User: The target is a ROK family protein from a Mesorhizobium species.

Target sequence: MNGVAREANHFFYVFVGEGVGGGIVMKGEPYRGNSGNAGEFGHLLVDPEGPPCYCGNRGCLGQYLSLSSLRRFQATCPGTTAESTEEEWLNGAARALSLALVTIENLLDPEMIVLGGAAPRQLLARLYDHVGELRPSVRLGRQKRLILSDLGERSASLGASALPIIAVTSPF

Starting binder: DDRDRRVLVFDLAKYVPAHDPFRLAILREIFAFIVDLRAKKKGKRVKARPSPDGKILELTIERR

Modelled complex:
Amino acid sequence: MNGVAREANHFFYVFVGEGVGGGIVMKGEPYRGNSGNAGEFGHLLVDPEGPPCYCGNRGCLGQYLSLSSLRRFQATCPGTTAESTEEEWLNGAARALSLALVTIENLLDPEMIVLGGAAPRQLLARLYDHVGELRPSVRLGRQKRLILSDLGERSASLGASALPIIAVTSPF
Amino acid sequence: DDRDRRVLVFDLAKYVPAHDPFRLAILREIFAFIVDLRAKKKGKRVKARPSPDGKILELTIERR
């Protein structure tokens, strides 16, 4: 391939914002799951001895990767510069994310995994860089691709206009 | 210049319960990513305009 991503038919989307979530796309459409809850990526358990989560478990990915977790991390490091504290958080967040991505690769066999969400674009780019090369999965010899979404937090925020509800067939 | 534009409108609530604004935000990003990727292949760009309640997503596809 010329480095251009596929038609976006089979992929996983990682959403980083105040919380962490995900979405499964199959044949160009979001997969709902039975209750509309497929892709609860932020509640993957990456450390059984990790921080408590409101879901009742410990060590949910979202406790390492969310903007709320960054703020908690910053609040516990008085006297440290904001830049150095963010860098330390990024190392931990990227480690947790790398573990979760291996699970996604092995469960879903996606064409790509997309990193995006409402978090600042610069933070997502640094997180992407800290993850670097994906961990091995059962698909040895296949190119695994983590892709940073070009859409920024601004395009993901609430829009300026209320439009009439119009159901239009997607050009997928 | 609406004649040089294509507008796609998605009812996101049909994929998730309408009271789940977090899942709606994820769906907005997913559809925007898909449309943007396909539009870029044709040399076009995409602007996203979600409704205030997040249930409707308008994607405008336009020339550079």

Model: All structures and binding effects here are computed predictions, with no laboratory measurement behind them.

User: The first mutation is I34L. In the binder's helix, I34 rests on target A8 and F11. My colleague expects poorer binding than the starting design, our incumbent. Do you agree?

Model: Yes, predicted binding is weaker. Leucine reaches the same residues, but the binder shifts. The two side chains are equal in size, so isoleucine's branching probably fits better.

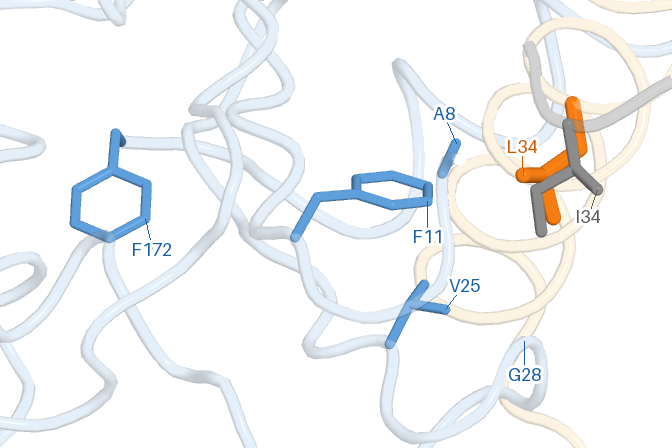
I34L near target A8 and F11, with the old side chain gray, the new one orange and target residues blue. Throughout, dashed lines are the polar contacts of just the one model drawn; a bond that most other predictions lack is treated as absent in the text.

User: Binder loop residue V16 grazes target G36, and helix residue R23 hydrogen-bonds to the backbone of target G22 and A38. Does V16A/R23K hurt predicted binding?

Model: No, it helps, and this mutant becomes the incumbent. K23 forms a salt bridge with target E40, A16 brushes target R32, and binder P17 settles against target G36. The charge pair is a plausible reason, though neither mutation is isolated.

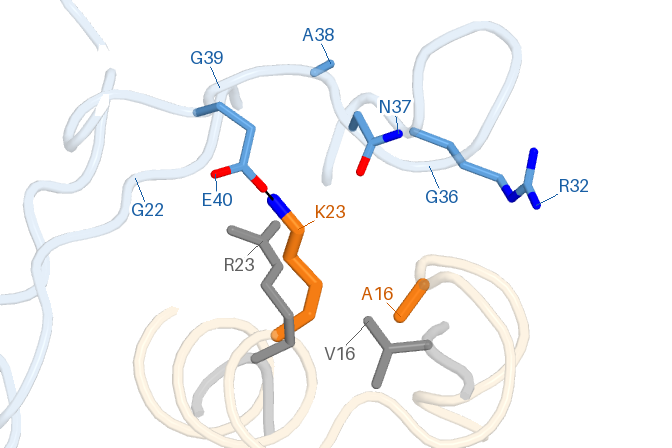
V16A/R23K with target R32, G36 and E40.

User: In the binder's helix, F22 lies on target F15, G19, V20, G21 and S170, K23 pairs with target E40, and R38 hydrogen-bonds to target N9 and the E7 backbone. Should I expect F22L/K23M/R38L to leave binding intact or change it?

Model: Expect a change, much for the worse. No reliable bound arrangement emerges, so there are no new contacts to read. Losing an aromatic ring and two polar anchors together may be too much.

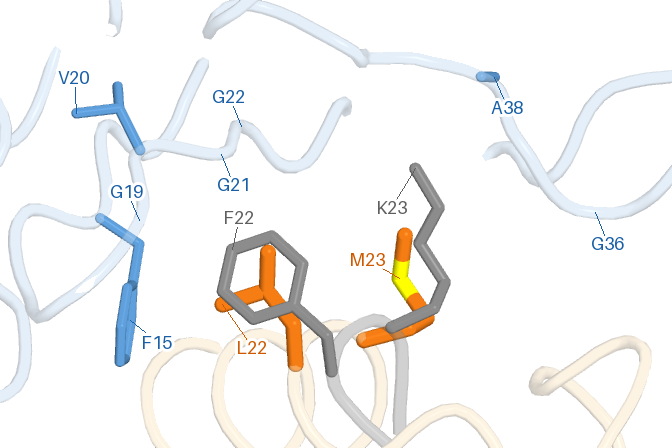
F22L and K23M with target F15 and G19 through G22.

User: Besides K23's bridge to target E40, the binder's helix puts I26 on target F15 and G21, and F33 on target F11, M112 and V114. What consequence does K23Y/I26V/F33Y have?

Model: Predicted binding becomes far weaker. Y23 has no salt bridge, V26 keeps only target F15, and Y33 trades target M112 for Y13 and S149. The lost charge, the shorter side chain and a hydroxyl in a greasy patch could each contribute.

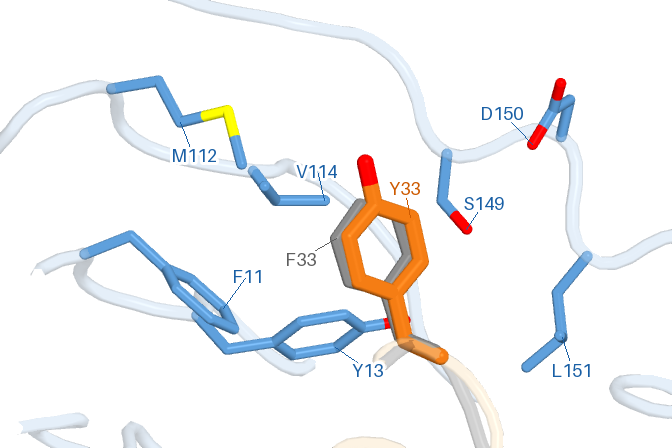
F33Y with target F11, Y13, M112, V114 and S149.

User: Binder A16 skims target R32, F22 covers the target's F15 and glycine patch, and helix residue L27 leans on target P30. Say whether A16E/F22L/L27F hurts or helps.

Model: It hurts in the prediction. E16 and F27 keep much the same contacts as before, while L22 retains only target F15. I suspect leucine cannot cover the backbone that glycines leave exposed as well as a flat ring does.

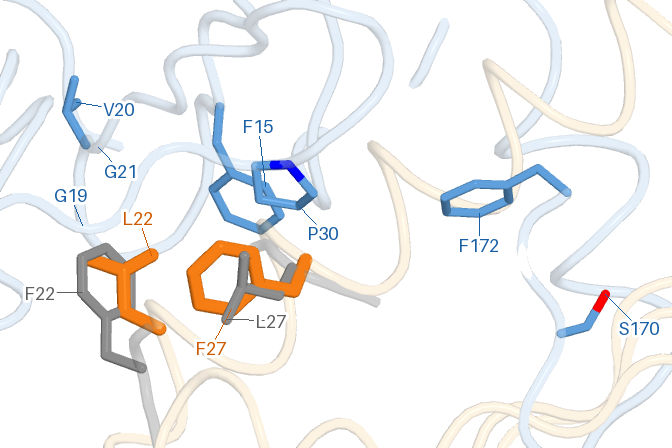
F22L and L27F with target F15, G19, V20, G21 and P30.

User: Binder loop residue Y15 sits against target P30, and I26 spans target F15 and G21. Is it correct that Y15W/I26V outperforms the incumbent?

Model: Incorrect; it is predicted to underperform. W15 stays on target P30, but valine at 26 again loses target G21. Isoleucine's extra carbon may matter, although the tryptophan could share the blame.

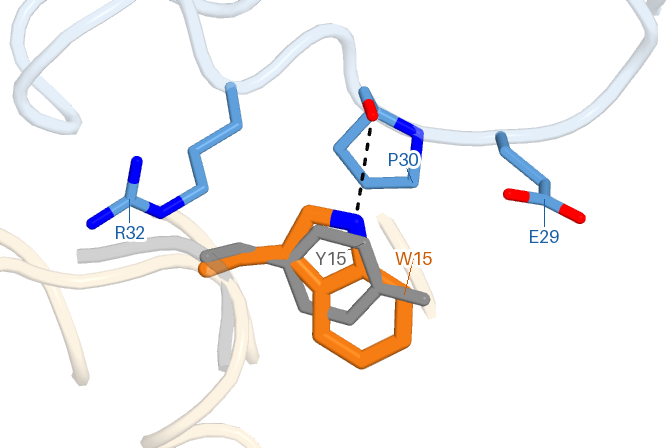
Y15W with target E29, P30 and R32.

User: F22V/F33W changes the binder's rings over target F15 and G21 and over target F11, M112 and V114. My colleague expects poorer binding than the incumbent. Is that so?

Model: Yes, predicted binding is far poorer. V22 makes no lasting contact. W33 adds target Y13, I147 and S149, but binder L37 and R38 lose target A8 and the E7 backbone, respectively. Valine likely leaves a gap, while tryptophan may push the helix out of position.

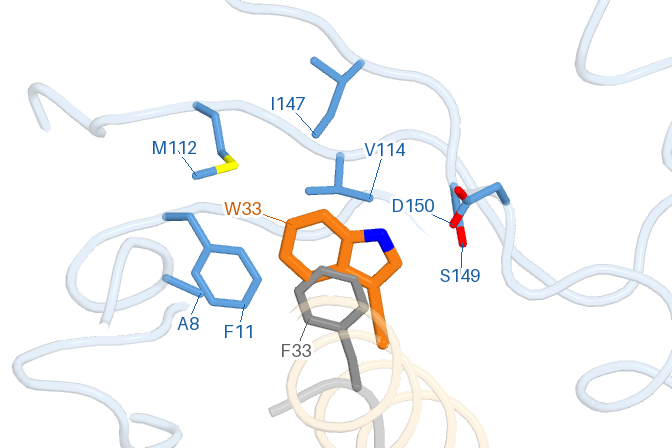
F33W with target F11, M112, V114, I147 and S149.

User: Binder L37, late in the helix, contacts target R6 and A8. Does L37M hurt?

Model: No, predicted binding is essentially unchanged, and the incumbent stays. Methionine meets those residues only lightly, suggesting that tight packing here matters little.

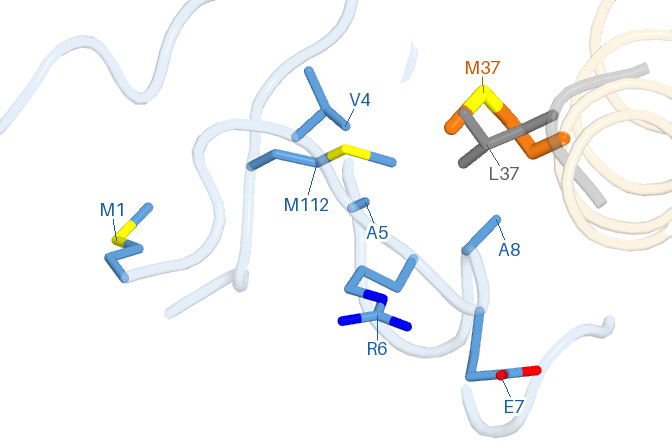
L37M with target R6 and A8.

User: Binder F22 covers the target's F15 patch, strand residue V46 just reaches target L158, and loop residue D53 has no regular partner. Would F22I/V46F/D53A leave binding intact or change it?

Model: Predicted binding changes for the worse. F46 gains target L151 and R154, and A53 stays clear, but I22 loses its hold on the target. Every mutant lacking F22 so far fares worse, which points to the ring, though other mutations always accompany its loss.

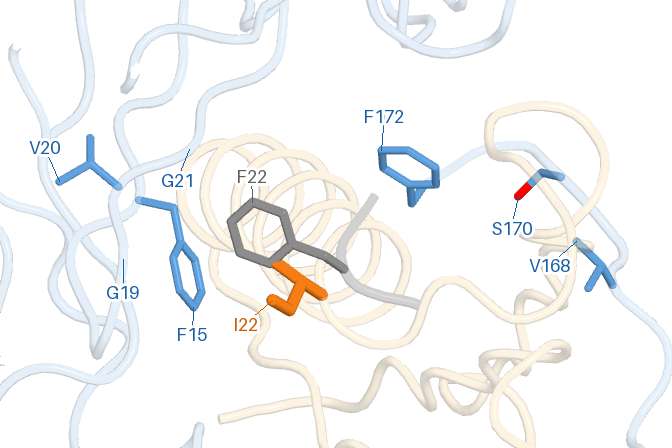
F22I with target F15, G19, V20 and G21.

User: Binder helix residue E29 hydrogen-bonds to target Y13 and lies against both that ring and target F15. What does E29D do to binding?

Model: Little; predicted binding is comparable, so the incumbent stands. With the binder repositioned, aspartate keeps those contacts. Apparently either carboxylate can reach the tyrosine hydroxyl.

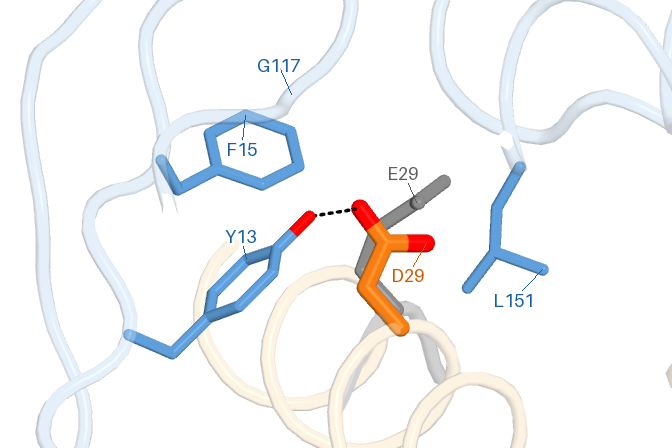
E29D with target Y13 and F15.

User: A32, in the binder's helix, makes only glancing contact with target L151. Does A32L hurt or help?

Model: It helps predicted binding, giving a new incumbent. L32 packs against target L151, and as the binder adjusts, its F33 also reaches that leucine and its I34 meets target V25. The larger nonpolar side chain likely fills space that alanine leaves empty.

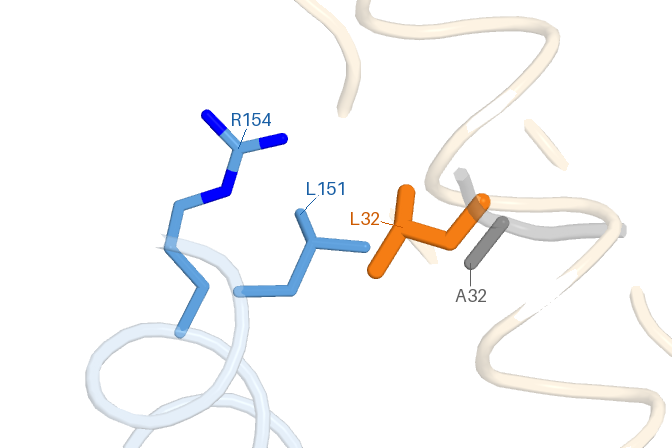
A32L with target L151 and R154.

User: Binder strand residue P50 lightly touches target L158 and A162. Is it correct to say P50V beats the incumbent?

Model: Incorrect; predicted performance is on par, and the mutation is not kept. Valine makes no persistent contact, so proline's light touch seems to contribute little.

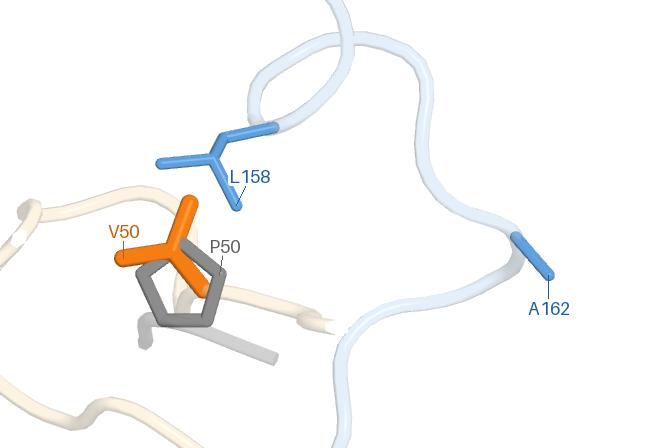
P50V with target L158 and A162.

User: Binder helix residue F31 rests on target P30. My colleague expects F31L to bind more poorly than the incumbent. What is your opinion?

Model: The prediction agrees with your colleague. Leucine still meets target P30, but binder K14 and Y15 lose hydrogen bonds to target R32 and E29, despite gains at binder K23. An aromatic face suits proline and may also support the neighboring binder loop.

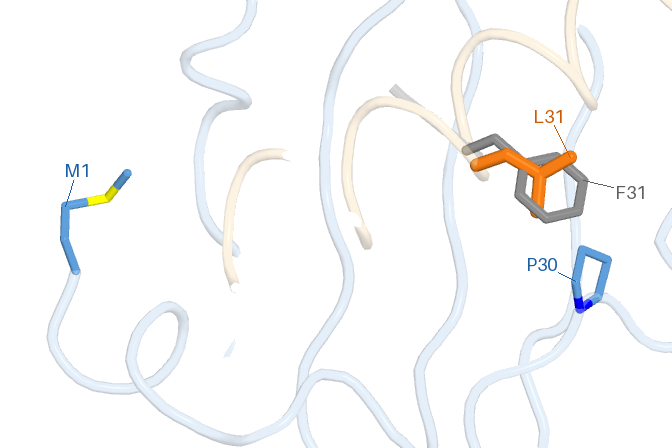
F31L with target M1 and P30.

User: Binder F31 sits on target P30, F33 nestles among target F11, Y13, M112, V114 and L151, and strand residue E58 has no consistent contact. Does F31E/F33L/E58R hurt?

Model: Yes, predicted binding falls sharply. E31 remains on target P30, L33 loses target M112, and R58 finds no partner. Binder Y15 also leaves target E29 and P30. Placing a charge against proline while shrinking F33 probably weakens two nonpolar patches at once.

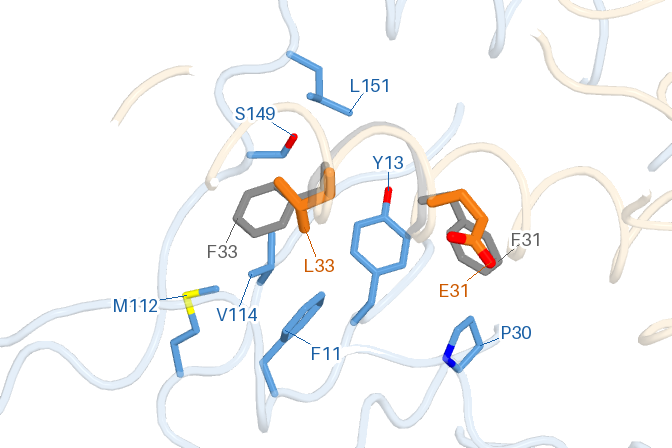
F31E and F33L with target F11, Y13, P30 and M112.

User: Binder helix residue R28 has no stable target partner, while F33 occupies the patch around target F11 and V114. Should I expect R28L/F33M to preserve binding or alter it?

Model: Expect it to be much worse. The binder cannot be placed with confidence, so contacts offer no explanation. Flexible methionine may be a poor substitute for the ring, but R28L cannot be cleared.

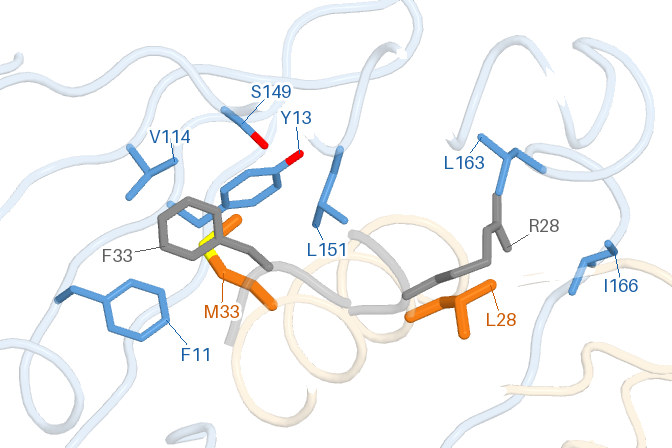
R28L/F33M with target F11, Y13, V114 and L151.

User: What consequence does F33L have alone, given binder F33's contacts with target F11, Y13, M112, V114 and L151?

Model: Predicted binding becomes weaker. Leucine keeps all but target M112 and probably underfills the site. The drop is smaller than with F31E/F33L/E58R, suggesting that the other mutations there add to the damage.

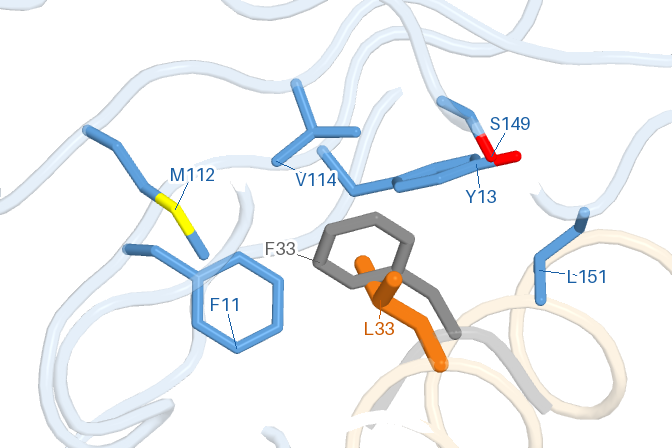
F33L with target F11, Y13, M112, V114 and L151.

User: Binder L27 lies on target P30, R28 lacks a steady partner, and P50 brushes target L158 and A162. Say whether L27A/R28A/P50V hurts or helps.

Model: It helps in the prediction and becomes the incumbent. A27 only grazes target P30, while A28 and V50 both pack on target L158. Some hydrogen bonds go, but binder K23 bonds to target N37 and E40, and binder E29 to the target G117 backbone. Since P50V alone is neutral, the alanines probably matter, perhaps by letting the helix sit closer.

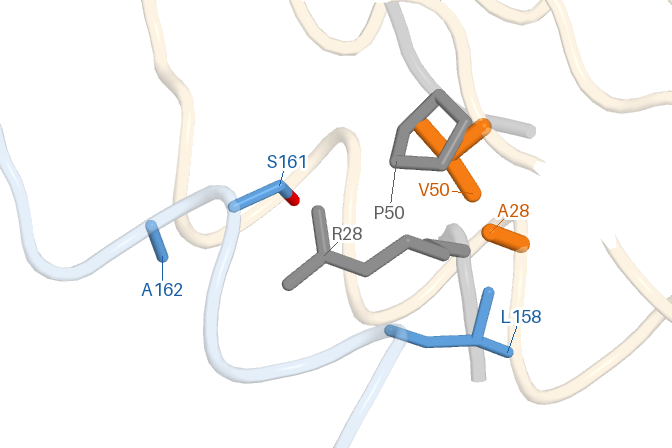
R28A and P50V with target L158, S161 and A162.

User: Binder F22 covers target F15 and G19 through G21. Binder E29 hydrogen-bonds to target Y13, S155 and G117 and packs on Y13, F15 and L151, while binder L37 skims target A8. Does F22Y/E29D/L37A outperform the incumbent?

Model: No, it is predicted to underperform. Y22 merely brushes target G19, D29 loses target G117 and L151, and A37 loses touch. The added hydroxyl may dislodge the ring. Aspartate, tolerated earlier, may also be too short for this arrangement.

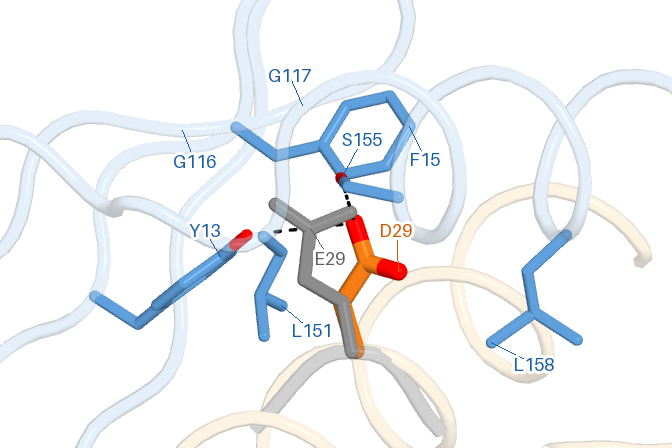
E29D with target Y13, F15, G117, L151 and S155.

User: Which design is best overall?

Model: The one carrying V16A/R23K/L27A/R28A/A32L/P50V. It is predicted to bind far better than the start, with a confidently modelled interface.

Final binder: DDRDRRVLVFDLAKYAPAHDPFKLAIAAEIFLFIVDLRAKKKGKRVKARVSPDGKILELTIERR

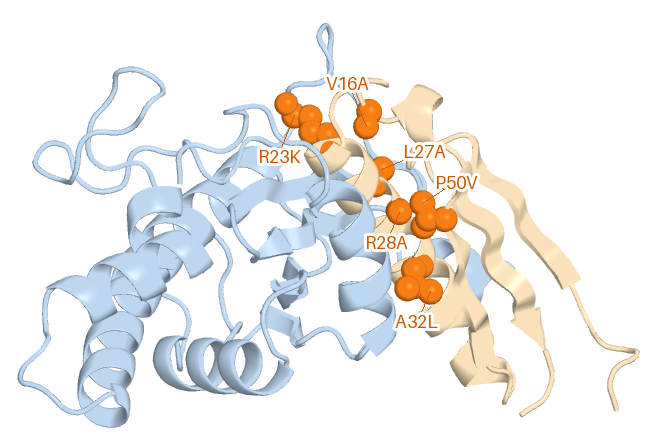
The final complex, with the target pale blue, the binder pale orange and side chains that differ from the start as orange spheres.

User: What does this target want from a binder?

Model: The predictions favor a helix with well-fitted nonpolar side chains. Binder F22 and I26 cover target F15 and G21, and binder I30 lies on target Y13 and G23. Binder F31 meets target P30, F33 fills the patch at target F11, M112 and V114, and I34 rests on target A8 and F11. Leucine at binder 32 adds packing on target L151. Alanines at 27 and 28 are favored together with valine at 50, with A28 and V50 meeting target L158.

Among polar contacts, the predictions favor a carboxylate at binder 29 for target Y13 and, less certainly, lysine at 23 for target E40. Binder D36, K40 and K41 pair with target R154, D150 and E7, though their importance is untested. Binder position 37 tolerates methionine.

The predictions disfavor leucine at binder 31, 33 or 34, each weaker on its own. Replacing F22, shortening I26, or putting tyrosine, tryptophan or methionine at 33 also looks unfavorable, though that evidence comes only from combined mutations.